User: The target is a UPF0033 domain-containing protein from Aggregatibacter: MEYQLDTREYRCPLPLLMTKNAVNTLAPNDVLTVWLATESDIEDFRLFCEAQQLFIDFEDQAQRILKIKKKCE
The starting antibody Fv is: VH: EVQLVQSGAEVKKPGESLKISCKGSGYSSTVYWIGWVRQMPGKGLEWMGLILMISGRTEYSPSFQGQVTISADKSITTAYLQWSSLKASDTAMYYCARQDFDGYNVAQSWGQGTLVTVSS VL: DIVMTQTPLSSPVTLGQPASISCRSSQSLLLDGLYNMLSWLQQRPGQPPRLLIYEASNRASGVPDRFSGSGAGTDFTLKISRVEAEDVGVYYCMQGYQTPFTFGGGTKVEIK

Structure prediction before any mutation:
Amino acid sequence: MEYQLDTREYRCPLPLLMTKNAVNTLAPNDVLTVWLATESDIEDFRLFCEAQQLFIDFEDQAQRILKIKKKCE
Amino acid sequence: EVQLVQSGAEVKKPGESLKISCKGSGYSSTVYWIGWVRQMPGKGLEWMGLILMISGRTEYSPSFQGQVTISADKSITTAYLQWSSLKASDTAMYYCARQDFDGYNVAQSWGQGTLVTVSS
Amino acid sequence: DIVMTQTPLSSPVTLGQPASISCRSSQSLLLDGLYNMLSWLQQRPGQPPRLLIYEASNRASGVPDRFSGSGAGTDFTLKISRVEAEDVGVYYCMQGYQTPFTFGGGTKVEIK
Repeated sequence: MEYQLDTREYRCPLPLLMTKNAVNTLAPNDVLTVWLATESDIEDFRLFCEAQQLFIDFEDQAQRILKIKKKCE
Repeated sequence: EVQLVQSGAEVKKPGESLKISCKGSGYSSTVYWIGWVRQMPGKGLEWMGLILMISGRTEYSPSFQGQVTISADKSITTAYLQWSSLKASDTAMYYCARQDFDGYNVAQSWGQGTLVTVSS
Repeated sequence: DIVMTQTPLSSPVTLGQPASISCRSSQSLLLDGLYNMLSWLQQRPGQPPRLLIYEASNRASGVPDRFSGSGAGTDFTLKISRVEAEDVGVYYCMQGYQTPFTFGGGTKVEIK
């Protein structure tokens, strides 16, 4: 399944916190597309994903889009 | 259970530097924020800024930008608040607080406070 | 910055009677149409603040059920159904919607 989370209207700390809460509902192979707020630092999201055993399936820094996926079990 | 333990009370003179600490325990994750809050004698609460522990990135209240430095050592789960040159007006109680990782629970846990007294 | 306006400044109350504290924000605290990013804190004399209510209406762990929060958007209320001696202190609302996080001015609850 693919899900979308638009954080562009929000400021620190909400974009990352909203992403954290959203990934908790993902099943294996679900994809969460995150639209990053202008002020968000993409490196924080990379570190978050590493810490949560998620991986970034797709990243477009110019359009500020991440696609985050749970690892297959 | 999350616990935040702050460094002890400080008595300083104007112009001296100071670094106070907030050590956390009981965390299951490294993705959390620690905030610092000032309470001047007899006054309300003022948010000073926060730090994302995993990255070290900070956000300051405009009132405190350039006045203090927030930093962290995530290897010992400790956040710091630091002044390069204290003023008498820095006399206050300083609290650290953690935003809860589960849900939208802001300031779930609070440190016991560090009293900083700067003689004028 | 989001301005938090809290009333009353002081709430002297007879033991066992209810208390009600109001908090108004200068803009909506409603996240994603679902979550009101408003917390209530209690600060007893000589103690650090303690979280009572988060997301406007959810009691934090260990908080007695005589404390309840309500409201949405810009208008929020904390109620204590029966004030006990241990409830003396200052209560703050705090918005967690965006930085800089901001607090209401506080309401002192005391026994008259």
Where do they meet?

Reply: At a largely hydrophobic helical surface, including target P13, L14, L16, L17, L47 and F48, bordered by the Y10–C12 loop and charged K20, D41 and D44. All structures and outcomes here are computed, not measured. Numbering is sequential along each chain, and residues without a chain label belong to the target.

User: Heavy-chain R57 forms salt bridges with D41 and D44, while light-chain L31 rests on Y10, L14 and M18. Would heavy-chain R57->Y / light-chain L31->R bind more strongly or more weakly?

Reply: Far more weakly, the prediction suggests. No reliable pose emerges, but removing salt bridges and putting a charge on a hydrophobic patch could both hurt.

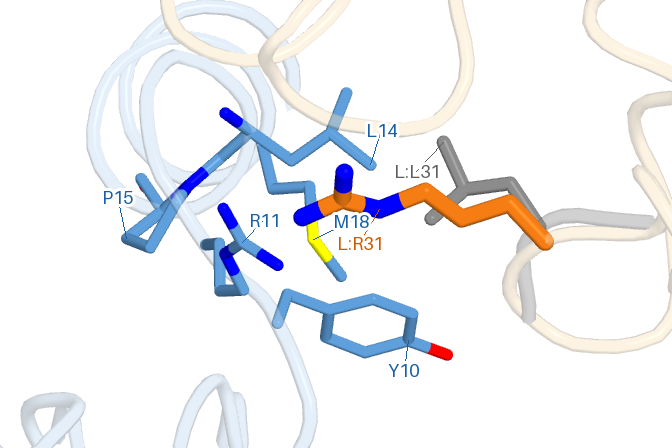
Light-chain L31->R overlaid on the parent's pose near Y10, L14 and M18, with the old side chain gray, the new orange and target residues blue. Each close-up shows one of several predicted models, with close polar atoms joined by dashes; the text goes by what most predictions agree on, which may be fewer bonds.

User: Heavy-chain V31 touches F48, and light-chain M37 grazes L14. What is the impact of heavy-chain V31->L / light-chain M37->F?

Reply: Positive for predicted binding, so this becomes the parent. The leucine keeps the F48 contact and the phenylalanine covers L14 and L17, although heavy-chain R57 loses its D41 bridge. Fuller hydrophobic packing may explain the gain.

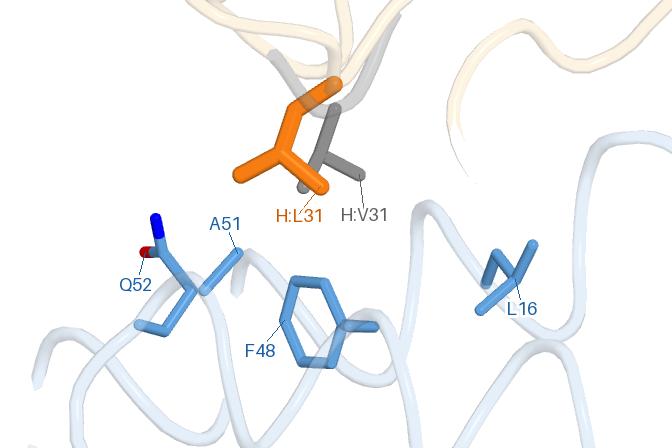
Heavy-chain V31->L near F48, A51 and Q52.

User: Heavy-chain L52 lies against L16 and D44, and heavy-chain S55 hydrogen-bonds to D44. How does heavy-chain L52->R/S55->M compare with the parent?

Reply: Its predicted affinity falls far short. The new arginine pairs with D44 and methionine touches E43, D44 and L47, but the hydrogen bond disappears and heavy-chain R57 trades D44 for D41. The added charge seems to disrupt an existing polar arrangement.

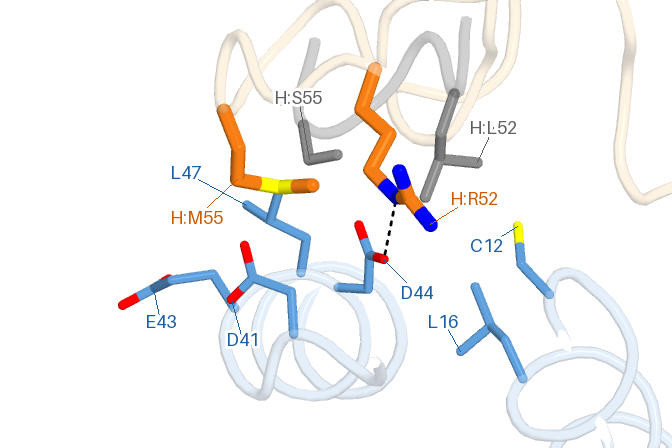
Heavy-chain L52->R/S55->M near D41, D44 and L47.

User: Heavy-chain I54 contacts L47, and heavy-chain Y104 contacts L17 and N21. Is heavy-chain I54->L/Y104->L a stronger or weaker candidate?

Reply: Weaker, as modelled. Heavy-chain L54 reaches both L47 and F48, heavy-chain D102 pairs with K20 and heavy-chain N105 meets P13, but heavy-chain L104 makes no lasting contact. Losing the tyrosine's packing may outweigh the gains in this parent.

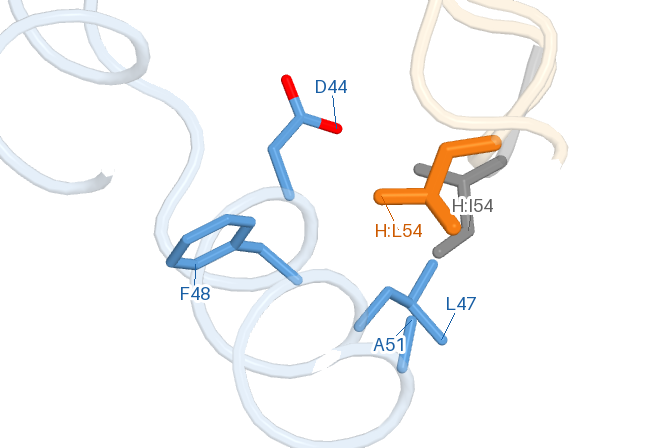
Heavy-chain I54->L near L47 and F48.

User: Light-chain Y97 leans on L14, and heavy-chain Y104 on L17 and N21. What effect does heavy-chain Y104->R / light-chain Y97->I have?

Reply: A strongly negative one on predicted binding. The complex is too uncertain to read contacts from, though arginine plausibly suits L17 poorly, and isoleucine may not replace a ring against L14.

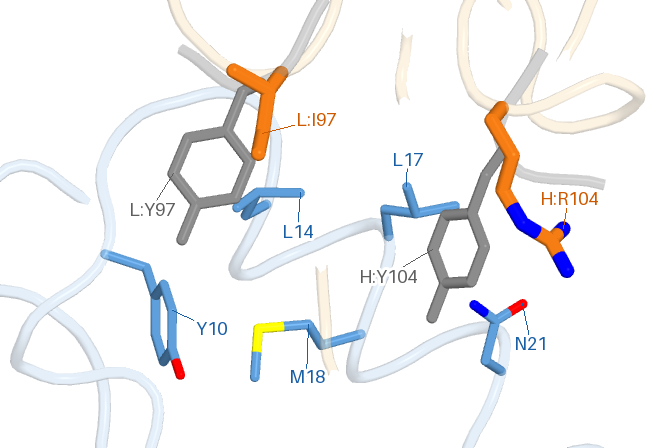
Heavy-chain Y104->R / light-chain Y97->I near L14, L17 and N21.

User: Heavy-chain F101 sits against L16, L17 and K20, sharing L17 with heavy-chain Y104. How does heavy-chain F101->L/Y104->L compare?

Reply: It falls short of the parent in predicted affinity. Heavy-chain L101 keeps those partners and heavy-chain D102 bridges to K20, while heavy-chain L104 touches L17 but not N21. Replacing both rings may leave this helix less well covered.

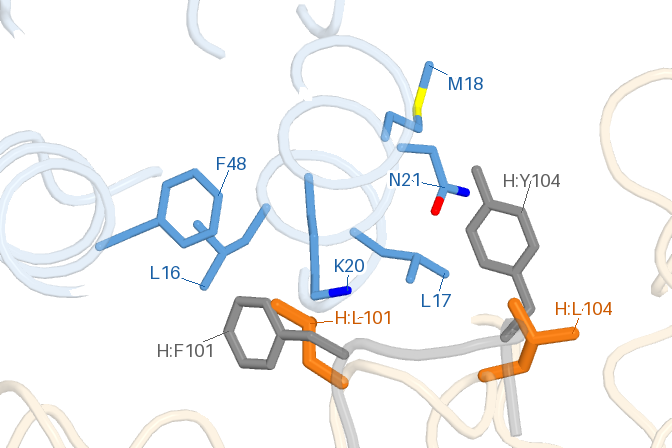
Heavy-chain F101->L/Y104->L near L16, L17, K20 and N21.

User: Starting from those same contacts, would heavy-chain F101->I/Y104->L be stronger or weaker?

Reply: Weaker than the parent, by prediction. The isoleucine holds only L16 and the leucine only L17, though heavy-chain D102 now leans on K20. Thinner packing is again a possible cause.

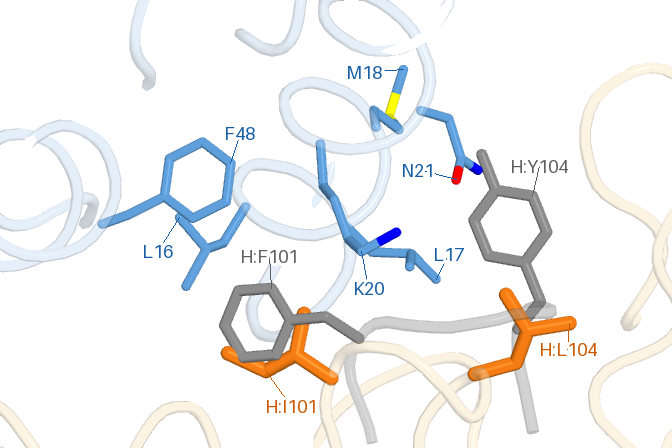
Heavy-chain F101->I/Y104->L near L16, L17, K20 and N21.

User: Heavy-chain W33 touches P13 and L16, and heavy-chain F101 still spans L16, L17 and K20. How would you describe the impact of heavy-chain W33->Y/F101->L?

Reply: Positive for computed binding, and both mutations carry forward. The tyrosine settles on C12 and P13, the leucine retains its predecessor's partners, and heavy-chain D102 bridges to K20. Since this leucine also appears in a losing trial, the tyrosine's fit against the loop may matter, but it is not tested alone.

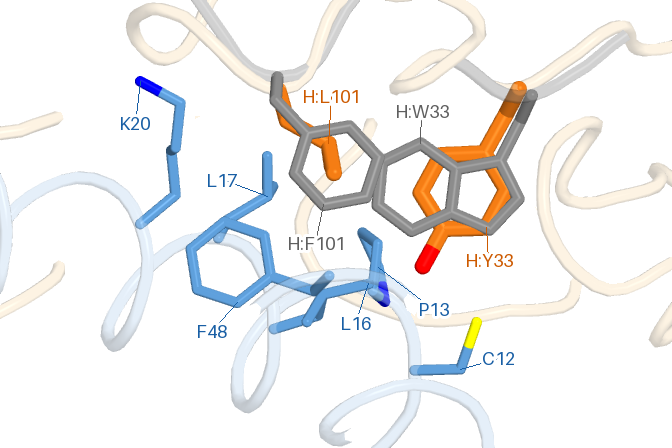
Heavy-chain W33->Y/F101->L near C12, P13, L16 and K20.

User: Heavy-chain I54 meets L47; heavy-chain L101 meets L16, L17 and K20; heavy-chain Y104 meets L17 and N21. How does heavy-chain I54->L/L101->I/Y104->F compare?

Reply: It outperforms the parent in predicted affinity and replaces it. Heavy-chain L54 covers L47 and F48, heavy-chain I101 covers L16, K20 and F48, and heavy-chain F104 merely brushes N21. Light-chain F37 picks up L17, while heavy-chain L31 eases off F48 and A51 and heavy-chain L52 leaves L16. Repacking around F48 may help. The leucine and isoleucine each featured in losing trials, so context seems important.

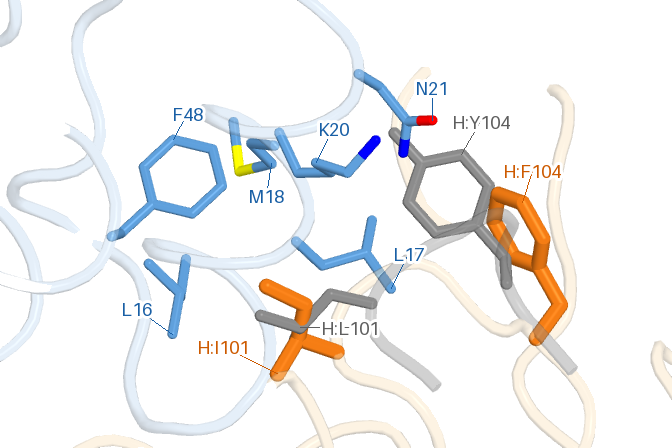
Heavy-chain L101->I/Y104->F near L16, K20, N21 and F48.

User: Heavy-chain S55 hydrogen-bonds to D44, heavy-chain R57 forms a salt bridge with it, and light-chain T99 makes backbone hydrogen bonds to R11 and C12. Is heavy-chain S55->R/R57->K / light-chain T99->S stronger or weaker?

Reply: Much weaker in the prediction, with no dependable pose. Serine could preserve backbone bonds, so I suspect disruption around D44, though the mutations are not separated.

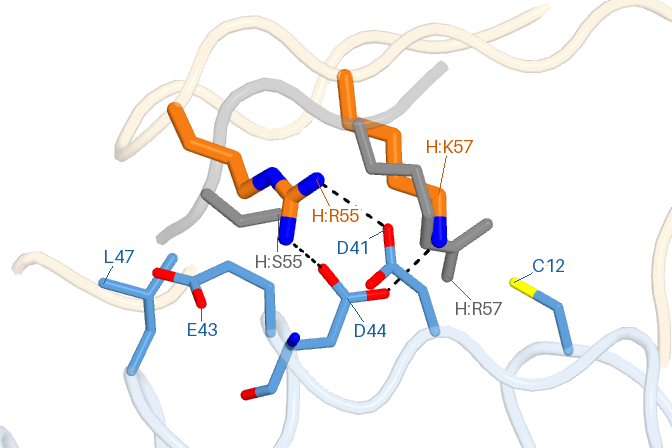
Heavy-chain S55->R/R57->K near D41, E43 and D44.

User: Heavy-chain L31 skims F48, A51 and Q52, heavy-chain Y33 rests on C12 and P13, and light-chain G96 grazes P13. What is the effect of heavy-chain L31->I/Y33->W / light-chain G96->D?

Reply: Negative for expected binding. The isoleucine contacts F48, tryptophan contacts P13 and L16, and aspartate hardly reaches P13. Heavy-chain I101 shifts from F48 to L17. Losing the tyrosine's C12 contact or placing a charge beside proline could be responsible.

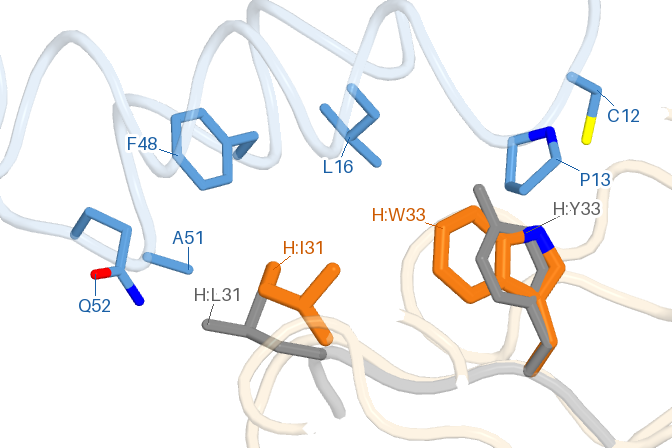
Heavy-chain L31->I/Y33->W near C12, P13, L16 and F48.

User: Heavy-chain L54 covers L47 and F48, heavy-chain Q99 brushes P13, and heavy-chain D102 pairs with K20. How does heavy-chain L54->V/Q99->L/D102->W compare?

Reply: Its predicted affinity is far below the parent's, and its placement is uncertain. Tryptophan cannot keep the salt bridge, and the shorter valine may lose hydrophobic contact.

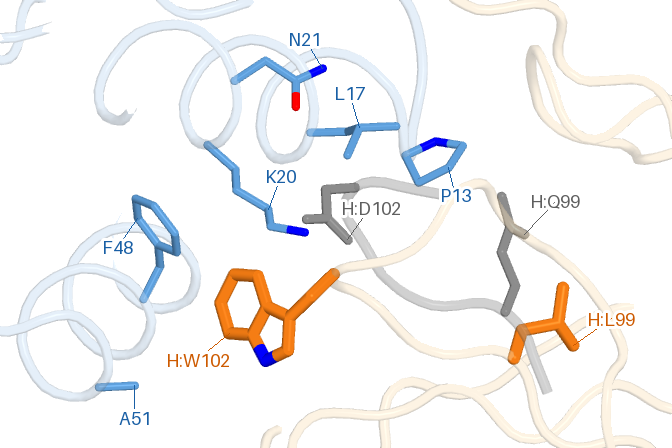
Heavy-chain Q99->L/D102->W near P13, L17 and K20.

User: Heavy-chain F104 just reaches N21, while heavy-chain N105 and V106 have no consistent target partners. Would heavy-chain F104->L/N105->H/V106->S be stronger or weaker?

Reply: Neither; predicted binding is about equivalent, and the parent stays. Leucine touches L17, while histidine and serine remain unengaged. This stretch appears peripheral in the current parent, which may explain its tolerance.

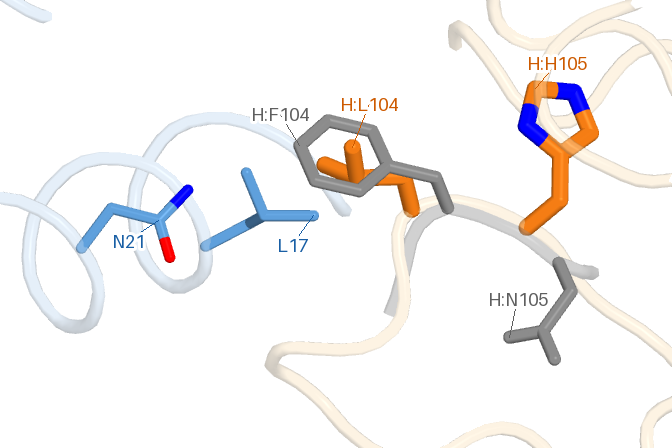
Heavy-chain F104->L/N105->H near L17 and N21.

User: Light-chain Q98 lies along R11, and heavy-chain D102 bridges to K20. What impact does heavy-chain D102->W / light-chain Q98->Y have?

Reply: A sharply negative one on modelled binding, leaving no trustworthy pose. Both trials with this tryptophan fare badly, which suggests the aspartate matters, although tyrosine might also crowd R11.

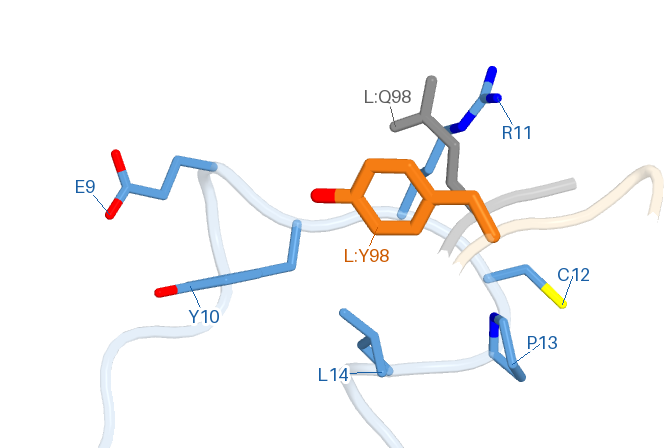
Light-chain Q98->Y near Y10, R11 and C12.

User: Light-chain L34 and N58 lack stable target contacts, and light-chain G96 skims P13. How does light-chain L34->E/N58->S/G96->S compare?

Reply: It falls short in predicted affinity. Light-chain S96 still only skims P13, and the other new residues stay unengaged. Heavy-chain I101 moves from F48 to L17 while heavy-chain L31 regains F48, but these contacts do not clearly explain the loss.

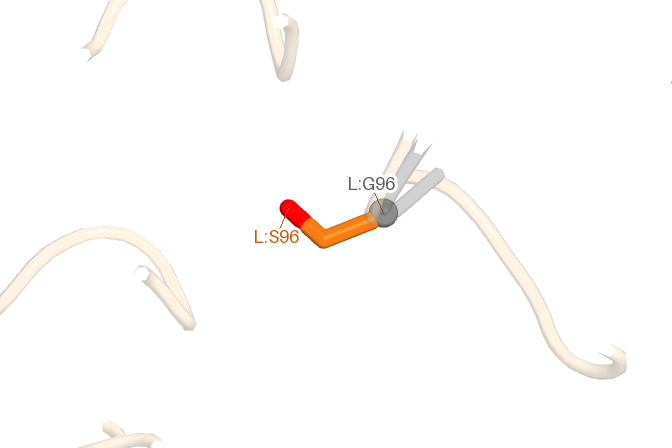
Light-chain G96->S, with no target residue near enough to draw.

User: Which design is best overall?

Reply: The one carrying heavy-chain V31->L/W33->Y/I54->L/F101->I/Y104->F / light-chain M37->F. It has a confidently modelled interface and is predicted to bind far better than the start.
Its sequence is: VH: EVQLVQSGAEVKKPGESLKISCKGSGYSSTLYYIGWVRQMPGKGLEWMGLILMLSGRTEYSPSFQGQVTISADKSITTAYLQWSSLKASDTAMYYCARQDIDGFNVAQSWGQGTLVTVSS VL: DIVMTQTPLSSPVTLGQPASISCRSSQSLLLDGLYNFLSWLQQRPGQPPRLLIYEASNRASGVPDRFSGSGAGTDFTLKISRVEAEDVGVYYCMQGYQTPFTFGGGTKVEIK

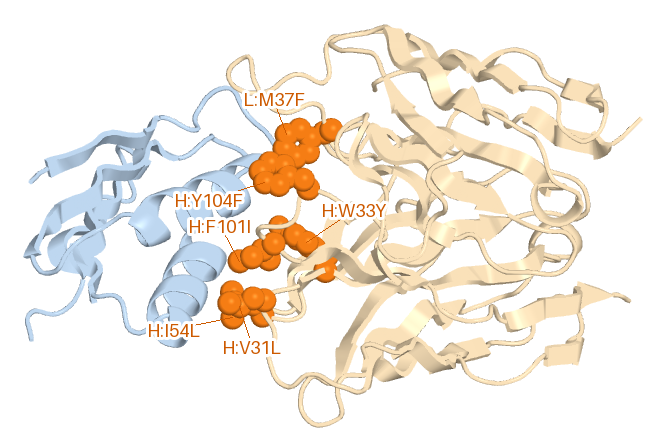
The final complex, with the target pale blue, the binder pale orange and side chains changed from the start as orange spheres.

User: What does this target want from a binder?

Reply: The predictions favor fitted hydrophobic packing: heavy-chain L54 and I101 around target L16, L47 and F48, and light-chain L31, F37 and Y97 over target Y10, L14, L17 and M18. Aromatic heavy-chain Y33 and light-chain F101 meet P13, while light-chain Q98 and the backbone of light-chain T99 hold the R11–C12 loop.

At the charged edges, they favor small, polar heavy-chain S55 and basic heavy-chain R57 facing D44, and acidic heavy-chain D102 facing K20. Heavy-chain positions 104–106 appear more forgiving in the final design.

They disfavor extra arginines around D44, charges against the hydrophobic patch, tryptophan at heavy-chain 102, and aspartate or serine replacing light-chain G96. Because every trial combines mutations, these preferences for individual positions remain inferences.